Interviewer: The binder covers a patch of helix and loops, rich in aromatic side chains, on the archaeal protein ACR.

The target sequence, possibly one domain, is: MIDLFRGGTRLCTADVADTFFSRFRGLMLKSGLAEDEGLLIEYSQHLGSKSVHGFFMRFPLDLVFIDSDKRVVEIAELRQWRIYNPRADCRWVLELNAGFAERHGLKVGDVLSFSA

The starting 70-residue minibinder is: MSMFLEIAKVYLEAYRAFKAGGERYAQLTPEQKEMGAKVFDILERMIEAKEAGDEEKLAELEKEYNEAVQ

This is the structural model for those sequences.
């Protein structure tokens, strides 16, 4: 697991996933996340699609899309059984509890710090 | 082949592998398994309709999907 910061403040601790099967198996076996728990998914260089799916999910998520400069470029909600296609160019997606971004004032343009 | 068709085929293949692998699939609730079977059946039929160029059937299936996951 890794910690993600905004400035000097820790936002969350996330497991890291970087394979297709890890993405498919992600959070579907969980009944929920702790408030500061997340999943950070790194997109492959050869990825034809950056879609995020909610198949088998038991709870909704916030999706935070992050570019190669570790800047938040897009934020969206993902409901169960839905697919979200980001519009911005991104290298990671951070999956968090639905409403996390609003509750913590996380916004597009924020720069995050993490080792991934 | 369109981006939709490629994405849908990838998810269908991943679902089949996940189900065949067994162990984590077995940990799903009956409700998750039932909805998954329904959703991926619709997705498979959408792929077939798209490949056949049957836009009327595809629109019908999109409606079926939205109703199933409400």
């Amino acid at each position: 697991m890794i910690d993600l910061f905004r400035g000097g403040t820790r936002l969350c601790t996330a497991d890291v996933a970087d394979t297709f099967f890890s993405r498919f198996r992600g959070l579907m076996l969980k009944s929920g996340l702790a408030e500061d728990e997340g999943l950070l998914i790194e997109y492959s260089q050869h990825l034809g699609s950056k879609s995020v799916h909610g198949f088998f999910m038991r709870f909704p998520l916030d999706l935070v899309f992050i570019d190669s400069d570790k800047r938040v470029v897009e934020i969206a909600e993902l409901r169960q059984w839905r697919i979200y296609n980001p519009r911005a160019d991104c290298r990671w997606v951070l999956e968090l509890n639905a409403g996390f971004a609003e509750r913590h004032g996380l916004k597009v343009g924020d720069v995050l710090s993490f080792s991934a | 082949m369109s981006m939709f068709l490629e994405i849908a085929k990838v998810y269908l293949e991943a679902y089949r592998a996940f189900k065949a692998g067994g162990e984590r699939y077995a940990q799903l609730t009956p409700e998750q398994k039932e909805m998954g079977a329904k959703v991926f059946d619709i997705l498979e039929r959408m792929i077939e309709a798209k490949e056949a160029g049957d836009e009327e059937k595809l629109a019908e299936l999109e409606k079926e999907y939205n109703e199933a996951v409400q």

How do they meet?

Designer: The binder's first helix lies against target Phe20, Phe24, Phe55 and Phe56, its second meets Arg25 and Leu29, and its third and fourth reach Trp81. All structures and binding effects here are computed predictions, not experimental measurements.

Interviewer: What does p.Leu28Ala do in the binder?

Designer: The mutant ranks higher and becomes the best design so far. In this loop, leucine touches target Leu29 and Phe56, while alanine keeps only Leu29. Binder Phe18 trades target Phe24 for Phe21 and Leu29, and binder Arg24 gains a hydrogen bond to the target's Met28 backbone, though binder Tyr11 loses target Ser51 and Ile83. The smaller residue may let its neighbours settle differently.

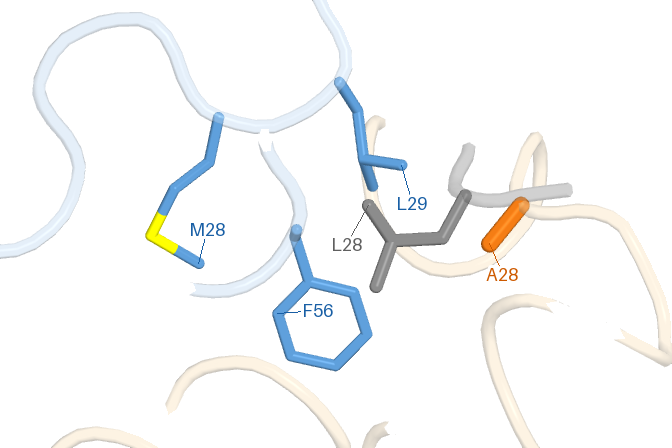
Mutation p.Leu28Ala, old side chain gray and new orange, with target Met28, Leu29 and Phe56 in blue. In every panel, a dashed line is a polar contact in that particular model; a bond that most other predictions lack is treated as absent in the text.

Interviewer: And p.Tyr11Trp/p.Gln27Asn/p.Met35Phe?

Designer: The calculation favors it, and all three mutations carry forward. In the first helix, Trp11 keeps tyrosine's contacts with target Phe24, His53 and Phe55 and adds Ser51 and Ile83. Asn27 has no lasting contact, where glutamine grazes target Arg58, and Phe35 stays on target Trp81. Tryptophan's broader ring may help, but this mutant cannot separate the contributions.

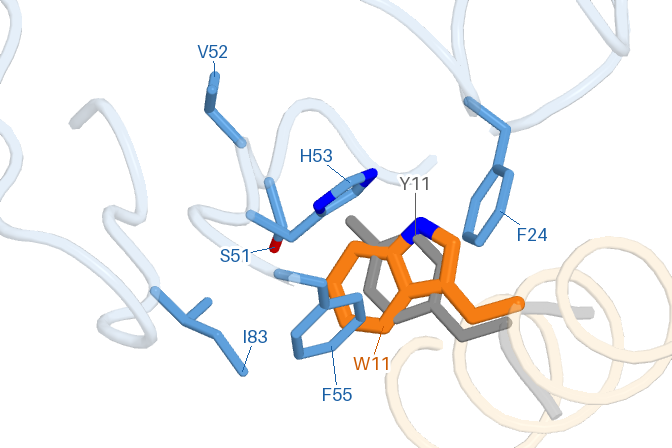
Mutation p.Tyr11Trp with target Phe24, Ser51, His53, Phe55 and Ile83.

Interviewer: What about p.Arg24Glu, in the second helix?

Designer: It ranks far lower, with no reliable placement on the target. Despite the like charge of target Arg25, the binder's arginine rests against Arg25, Leu29 and Lys30 and hydrogen bonds to the Gly26 and Met28 backbone. Glutamate cannot donate those bonds, which probably outweighs its complementary charge.

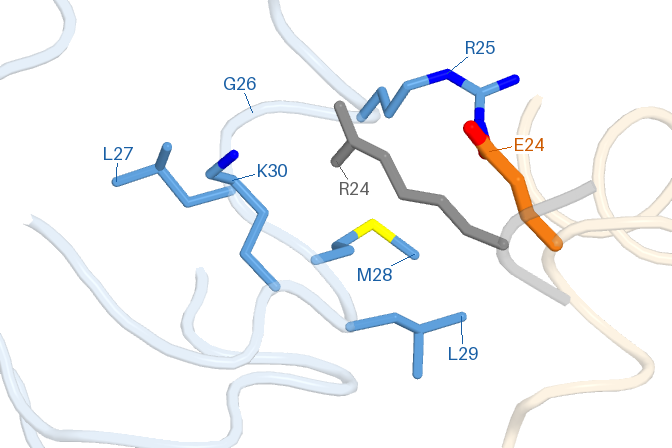
Mutation p.Arg24Glu beside target Arg25 through Lys30.

Interviewer: How does p.Val69Trp fare, in the fourth helix?

Designer: The predicted effect is strongly negative. Both side chains touch target Trp81 and Arg82, and binder Tyr65 even gains target Ile83, so the contacts do not explain the drop.

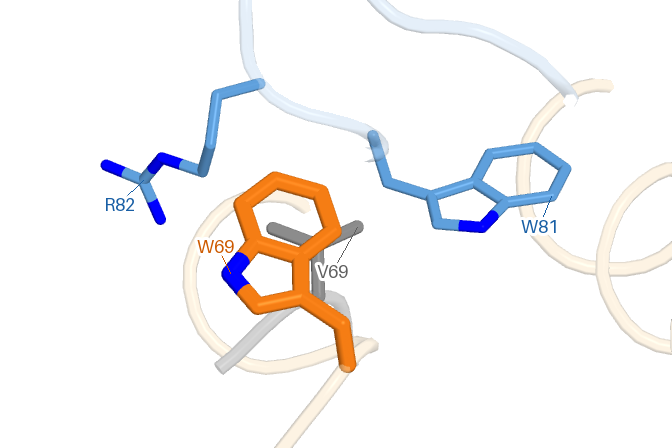
Mutation p.Val69Trp with target Trp81 and Arg82.

Interviewer: What happens with p.Met3Glu/p.Trp11Leu/p.Ala14Val?

Designer: This mutant is heavily disfavored, and its binding geometry is uncertain. Beforehand, binder Met3 touches target Ser49, Trp11 spans the patch around target His53, and Ala14 meets target Phe20 and Phe24. Added charge, a lost ring or branching within the helix could each contribute.

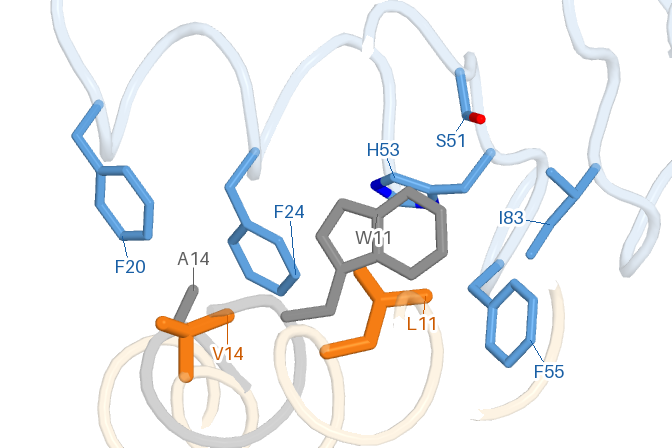
Mutations p.Trp11Leu/p.Ala14Val with target Phe20, Phe24, His53 and Phe55.

Interviewer: And p.Phe18Tyr/p.Arg24Asp/p.Phe35Asn?

Designer: It ranks far below the best design so far and yields no trustworthy complex. It adds polarity where binder Phe18 meets target Phe21, Met28, Leu29 and Phe56, and where binder Phe35 meets target Trp81. It also removes the hydrogen-bonding arginine, so no single cause stands out.

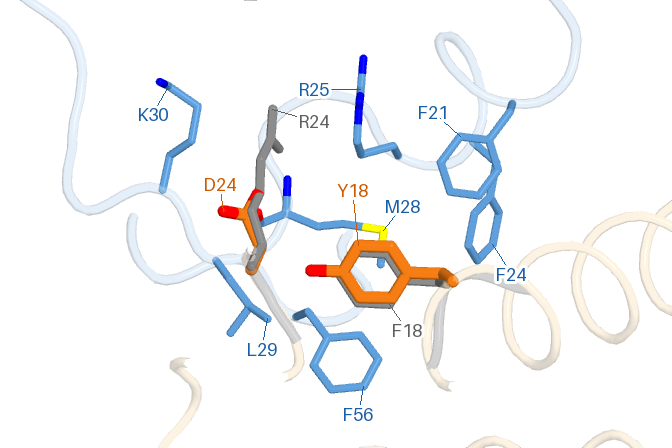
Mutations p.Phe18Tyr/p.Arg24Asp, overlaid on the earlier pose, with target Phe21, Arg25, Met28 and Leu29.

Interviewer: What does p.Ala28Pro do?

Designer: The calculation strongly disfavors it. Alanine sits against target Leu29, whereas the proline mutant cannot be placed with confidence. Proline restricts the backbone and may distort this binder loop.

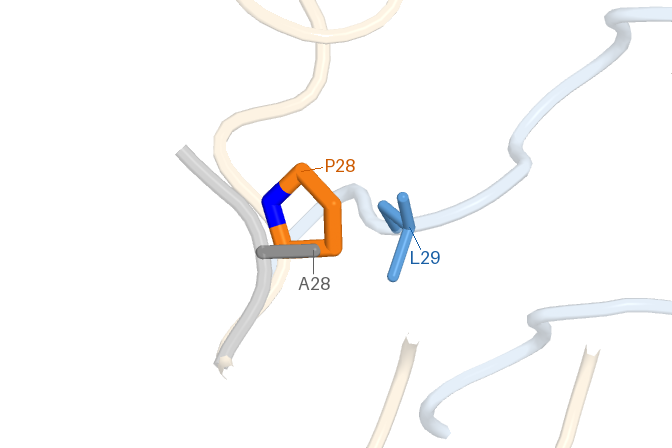
Mutation p.Ala28Pro, overlaid on the earlier pose, with target Leu29.

Interviewer: How about p.Val69Glu?

Designer: It ranks much lower, without a dependable pose. Glutamate might seem a partner for target Arg82, but valine also lies against target Trp81. Since tryptophan is disfavored too, the position appears to suit a compact nonpolar residue.

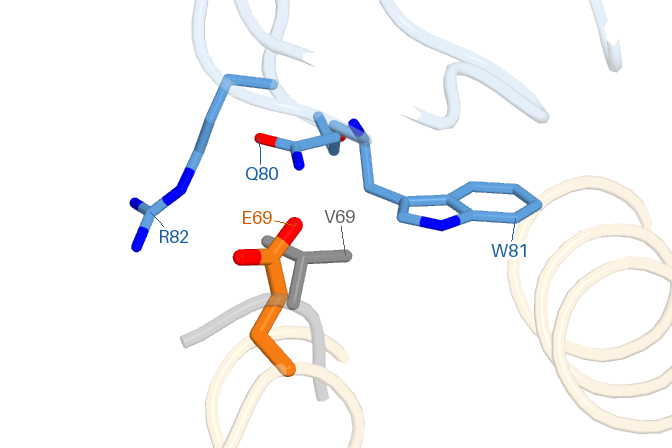
Mutation p.Val69Glu, overlaid on the earlier pose, with target Trp81 and Arg82.

Interviewer: And p.Phe35Met, restoring the starting residue?

Designer: The predicted effect is positive, making this the best design so far. Either side chain contacts target Trp81 from the third helix, so the contacts give no clear reason, though flexible methionine may fit the ring better. The earlier triple mutant's gain therefore probably comes from binder Trp11, Asn27 or both.

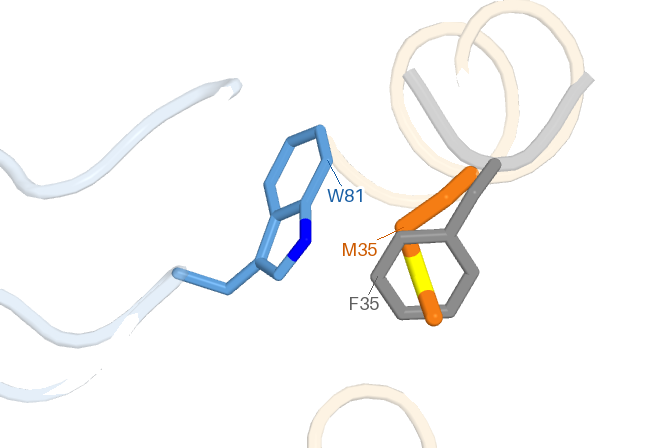
Mutation p.Phe35Met with target Trp81.

Interviewer: What about the adjacent p.Gly36Ile?

Designer: That ranks far lower. Glycine only brushes target Phe56 and Trp81, and the mutant has no convincing placement. There may be too little room for a branched side chain.

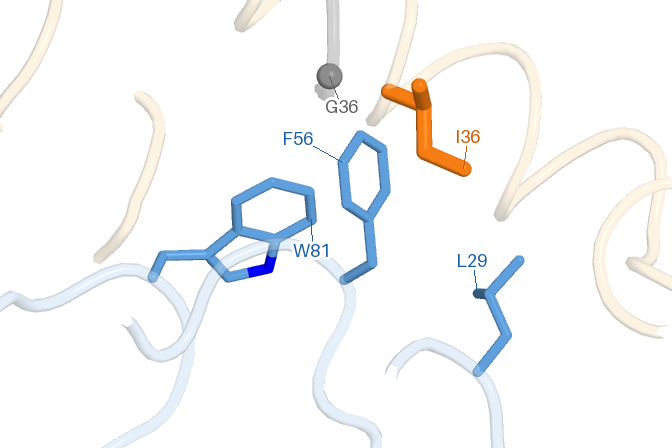
Mutation p.Gly36Ile with target Leu29, Phe56 and Trp81.

Interviewer: What does p.Trp11Leu do alone?

Designer: Its predicted effect is large and negative, leaving the pose unresolved. Leucine is hydrophobic, but presumably cannot span target Phe24, Ser51, His53, Phe55 and Ile83 as tryptophan's flat ring system does.

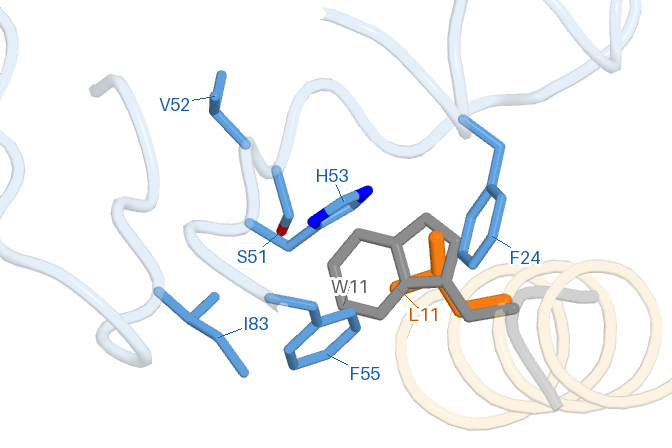
Mutation p.Trp11Leu, overlaid on the earlier pose, with target Phe24, His53, Phe55 and Ile83.

Interviewer: And p.Phe4Leu, early in the first helix?

Designer: It is strongly disfavored, and no reliable complex emerges. The binder's phenylalanine leans on target Ile83. Leucine's shorter reach may weaken that contact or the helix's own packing.

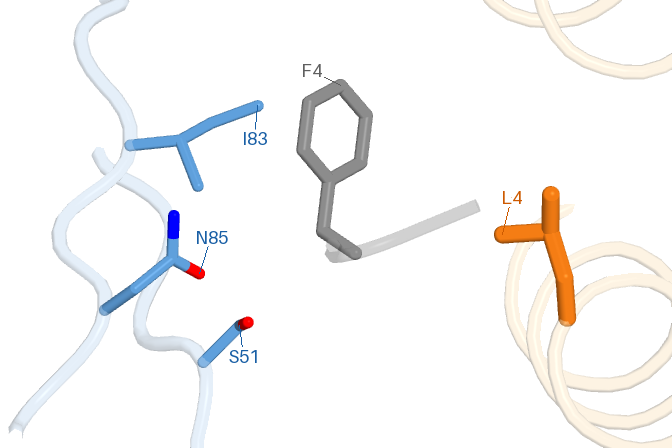
Mutation p.Phe4Leu, overlaid on the earlier pose, with target Ser51, Ile83 and Asn85.

Interviewer: How does p.Arg24Val/p.Leu43Val/p.Gln70Tyr fare?

Designer: The mutant ranks much lower, with its position on the target in doubt. It removes arginine's hydrogen-bonding group, shortens a leucine that touches target Phe55, and enlarges a terminal residue that skims target Arg82. Their separate effects are unknown.

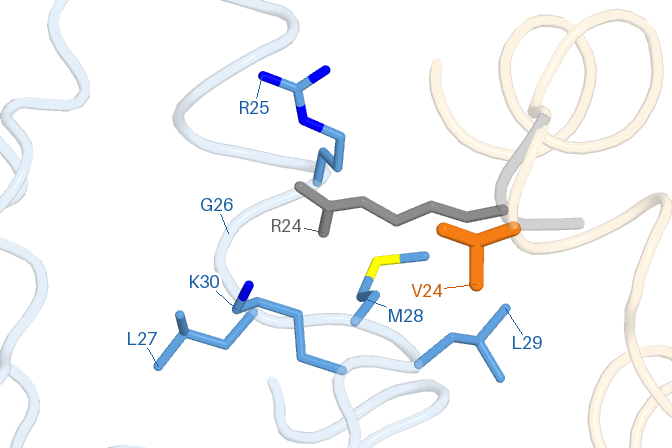
Mutation p.Arg24Val, overlaid on the earlier pose, beside target Arg25 through Lys30.

Interviewer: What about p.Ala14His?

Designer: Its rank is essentially unchanged, so alanine stays. Histidine keeps target Phe20 and Phe24 and adds Phe21. The backbone of binder Asn27 gains a hydrogen bond to target Arg58, while binder Arg24 loses its bond to target Gly26. These changes may cancel out.

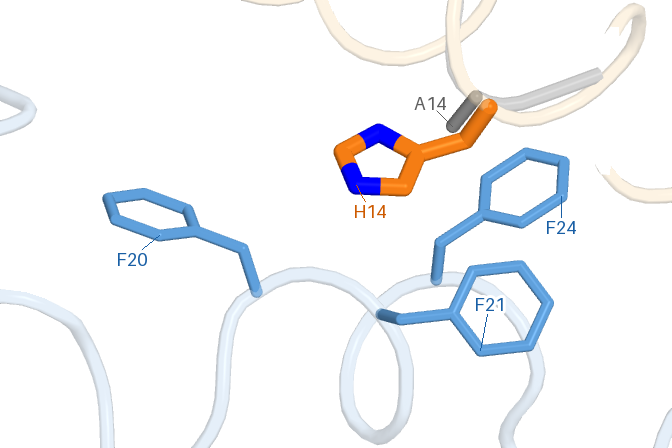
Mutation p.Ala14His with target Phe20, Phe21 and Phe24.

Interviewer: And p.Tyr15Phe, next along that helix?

Designer: It ranks lower. Both rings contact target Phe56, so the hydroxyl seems to matter in a way the contacts do not reveal.

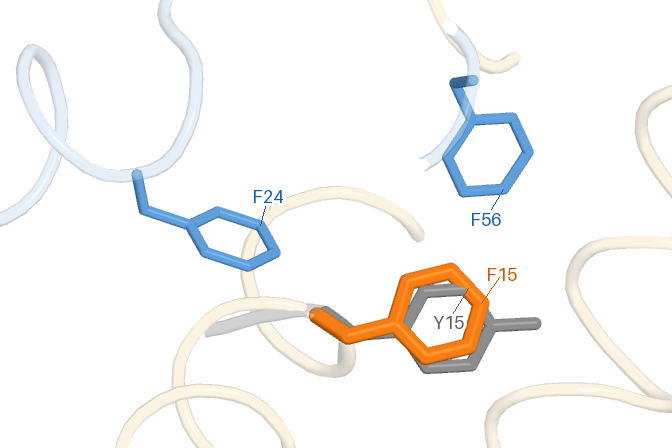
Mutation p.Tyr15Phe with target Phe24 and Phe56.

Interviewer: What happens with p.Gln32Trp, in the third helix?

Designer: The calculation disfavors it by a wide margin. Glutamine rests against target Leu29, while the mutant's arrangement is uncertain. Tryptophan may crowd the nearby target loops.

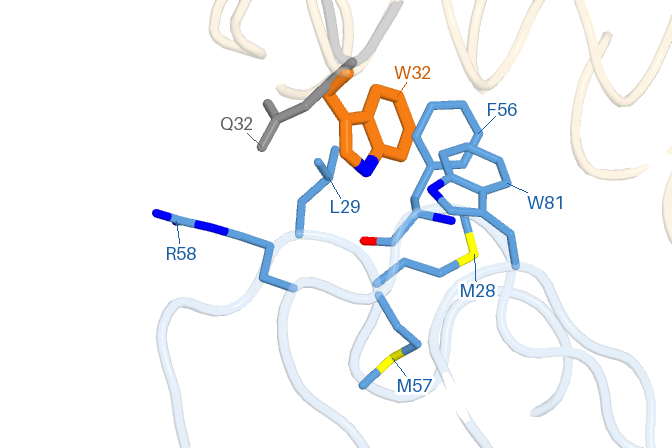
Mutation p.Gln32Trp, overlaid on the earlier pose, with target Leu29, Phe56 and Arg58.

Interviewer: And p.Arg24Tyr/p.Met35Phe/p.Val69Ile?

Designer: The predicted effect is strongly negative, with no well-defined pose. The mutant replaces the arginine that bonds to the target backbone and alters two residues touching target Trp81. Binder Phe35 already ranks below methionine, but its share of this loss is unclear.

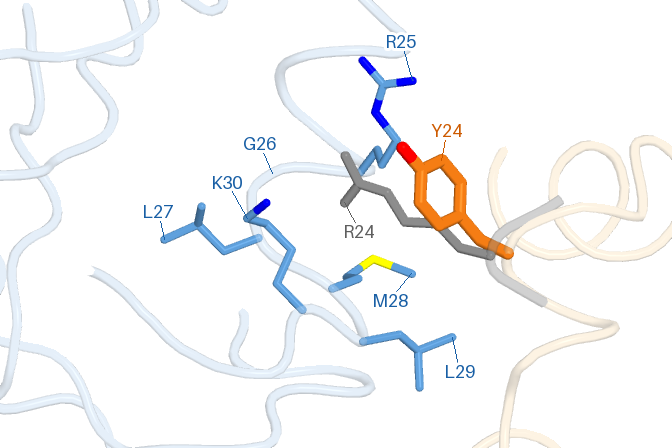
Mutation p.Arg24Tyr, overlaid on the earlier pose, beside target Arg25 through Lys30.

Interviewer: Which design ranks highest overall?

Designer: The one carrying p.Tyr11Trp/p.Gln27Asn/p.Leu28Ala. It ranks far above the start and has a confidently predicted interface.

Its sequence is: MSMFLEIAKVWLEAYRAFKAGGERYANATPEQKEMGAKVFDILERMIEAKEAGDEEKLAELEKEYNEAVQ

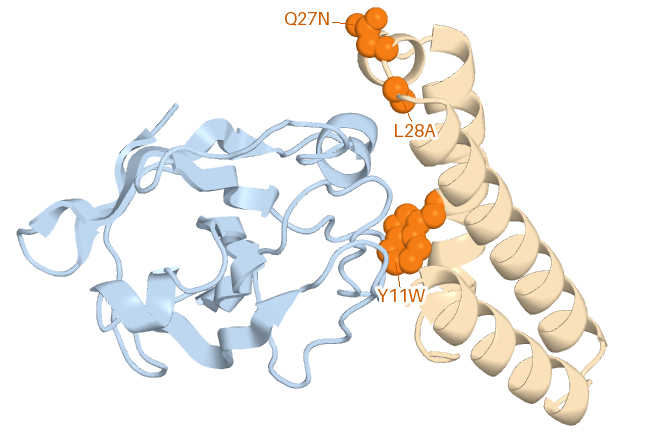
The final complex, target pale blue and binder pale orange, with side chains changed from the start as orange spheres.

Interviewer: What does this target want from a binder?

Designer: The predictions favor an aromatic face on the binder's first helix: Phe4 against target Ile83, broad Trp11 across the patch around target His53 and Phe55, and Tyr15, hydroxyl included, against target Phe56. Binder Phe18, Val39, Phe40 and Leu43 extend the modelled hydrophobic surface, though none is varied alone.

They also favor binder Arg24 donating hydrogen bonds to the target's Gly26 and Met28 backbone, small Ala28 beside target Leu29, and flexible Met35 and compact Val69 around target Trp81. Binder position 14 accepts alanine or histidine.

On the binder, they disfavor leucine at 4 or 11, proline at 28, added bulk at 32 or 36, tryptophan at 69, and glutamate at 24 or 69, even with a target arginine close by.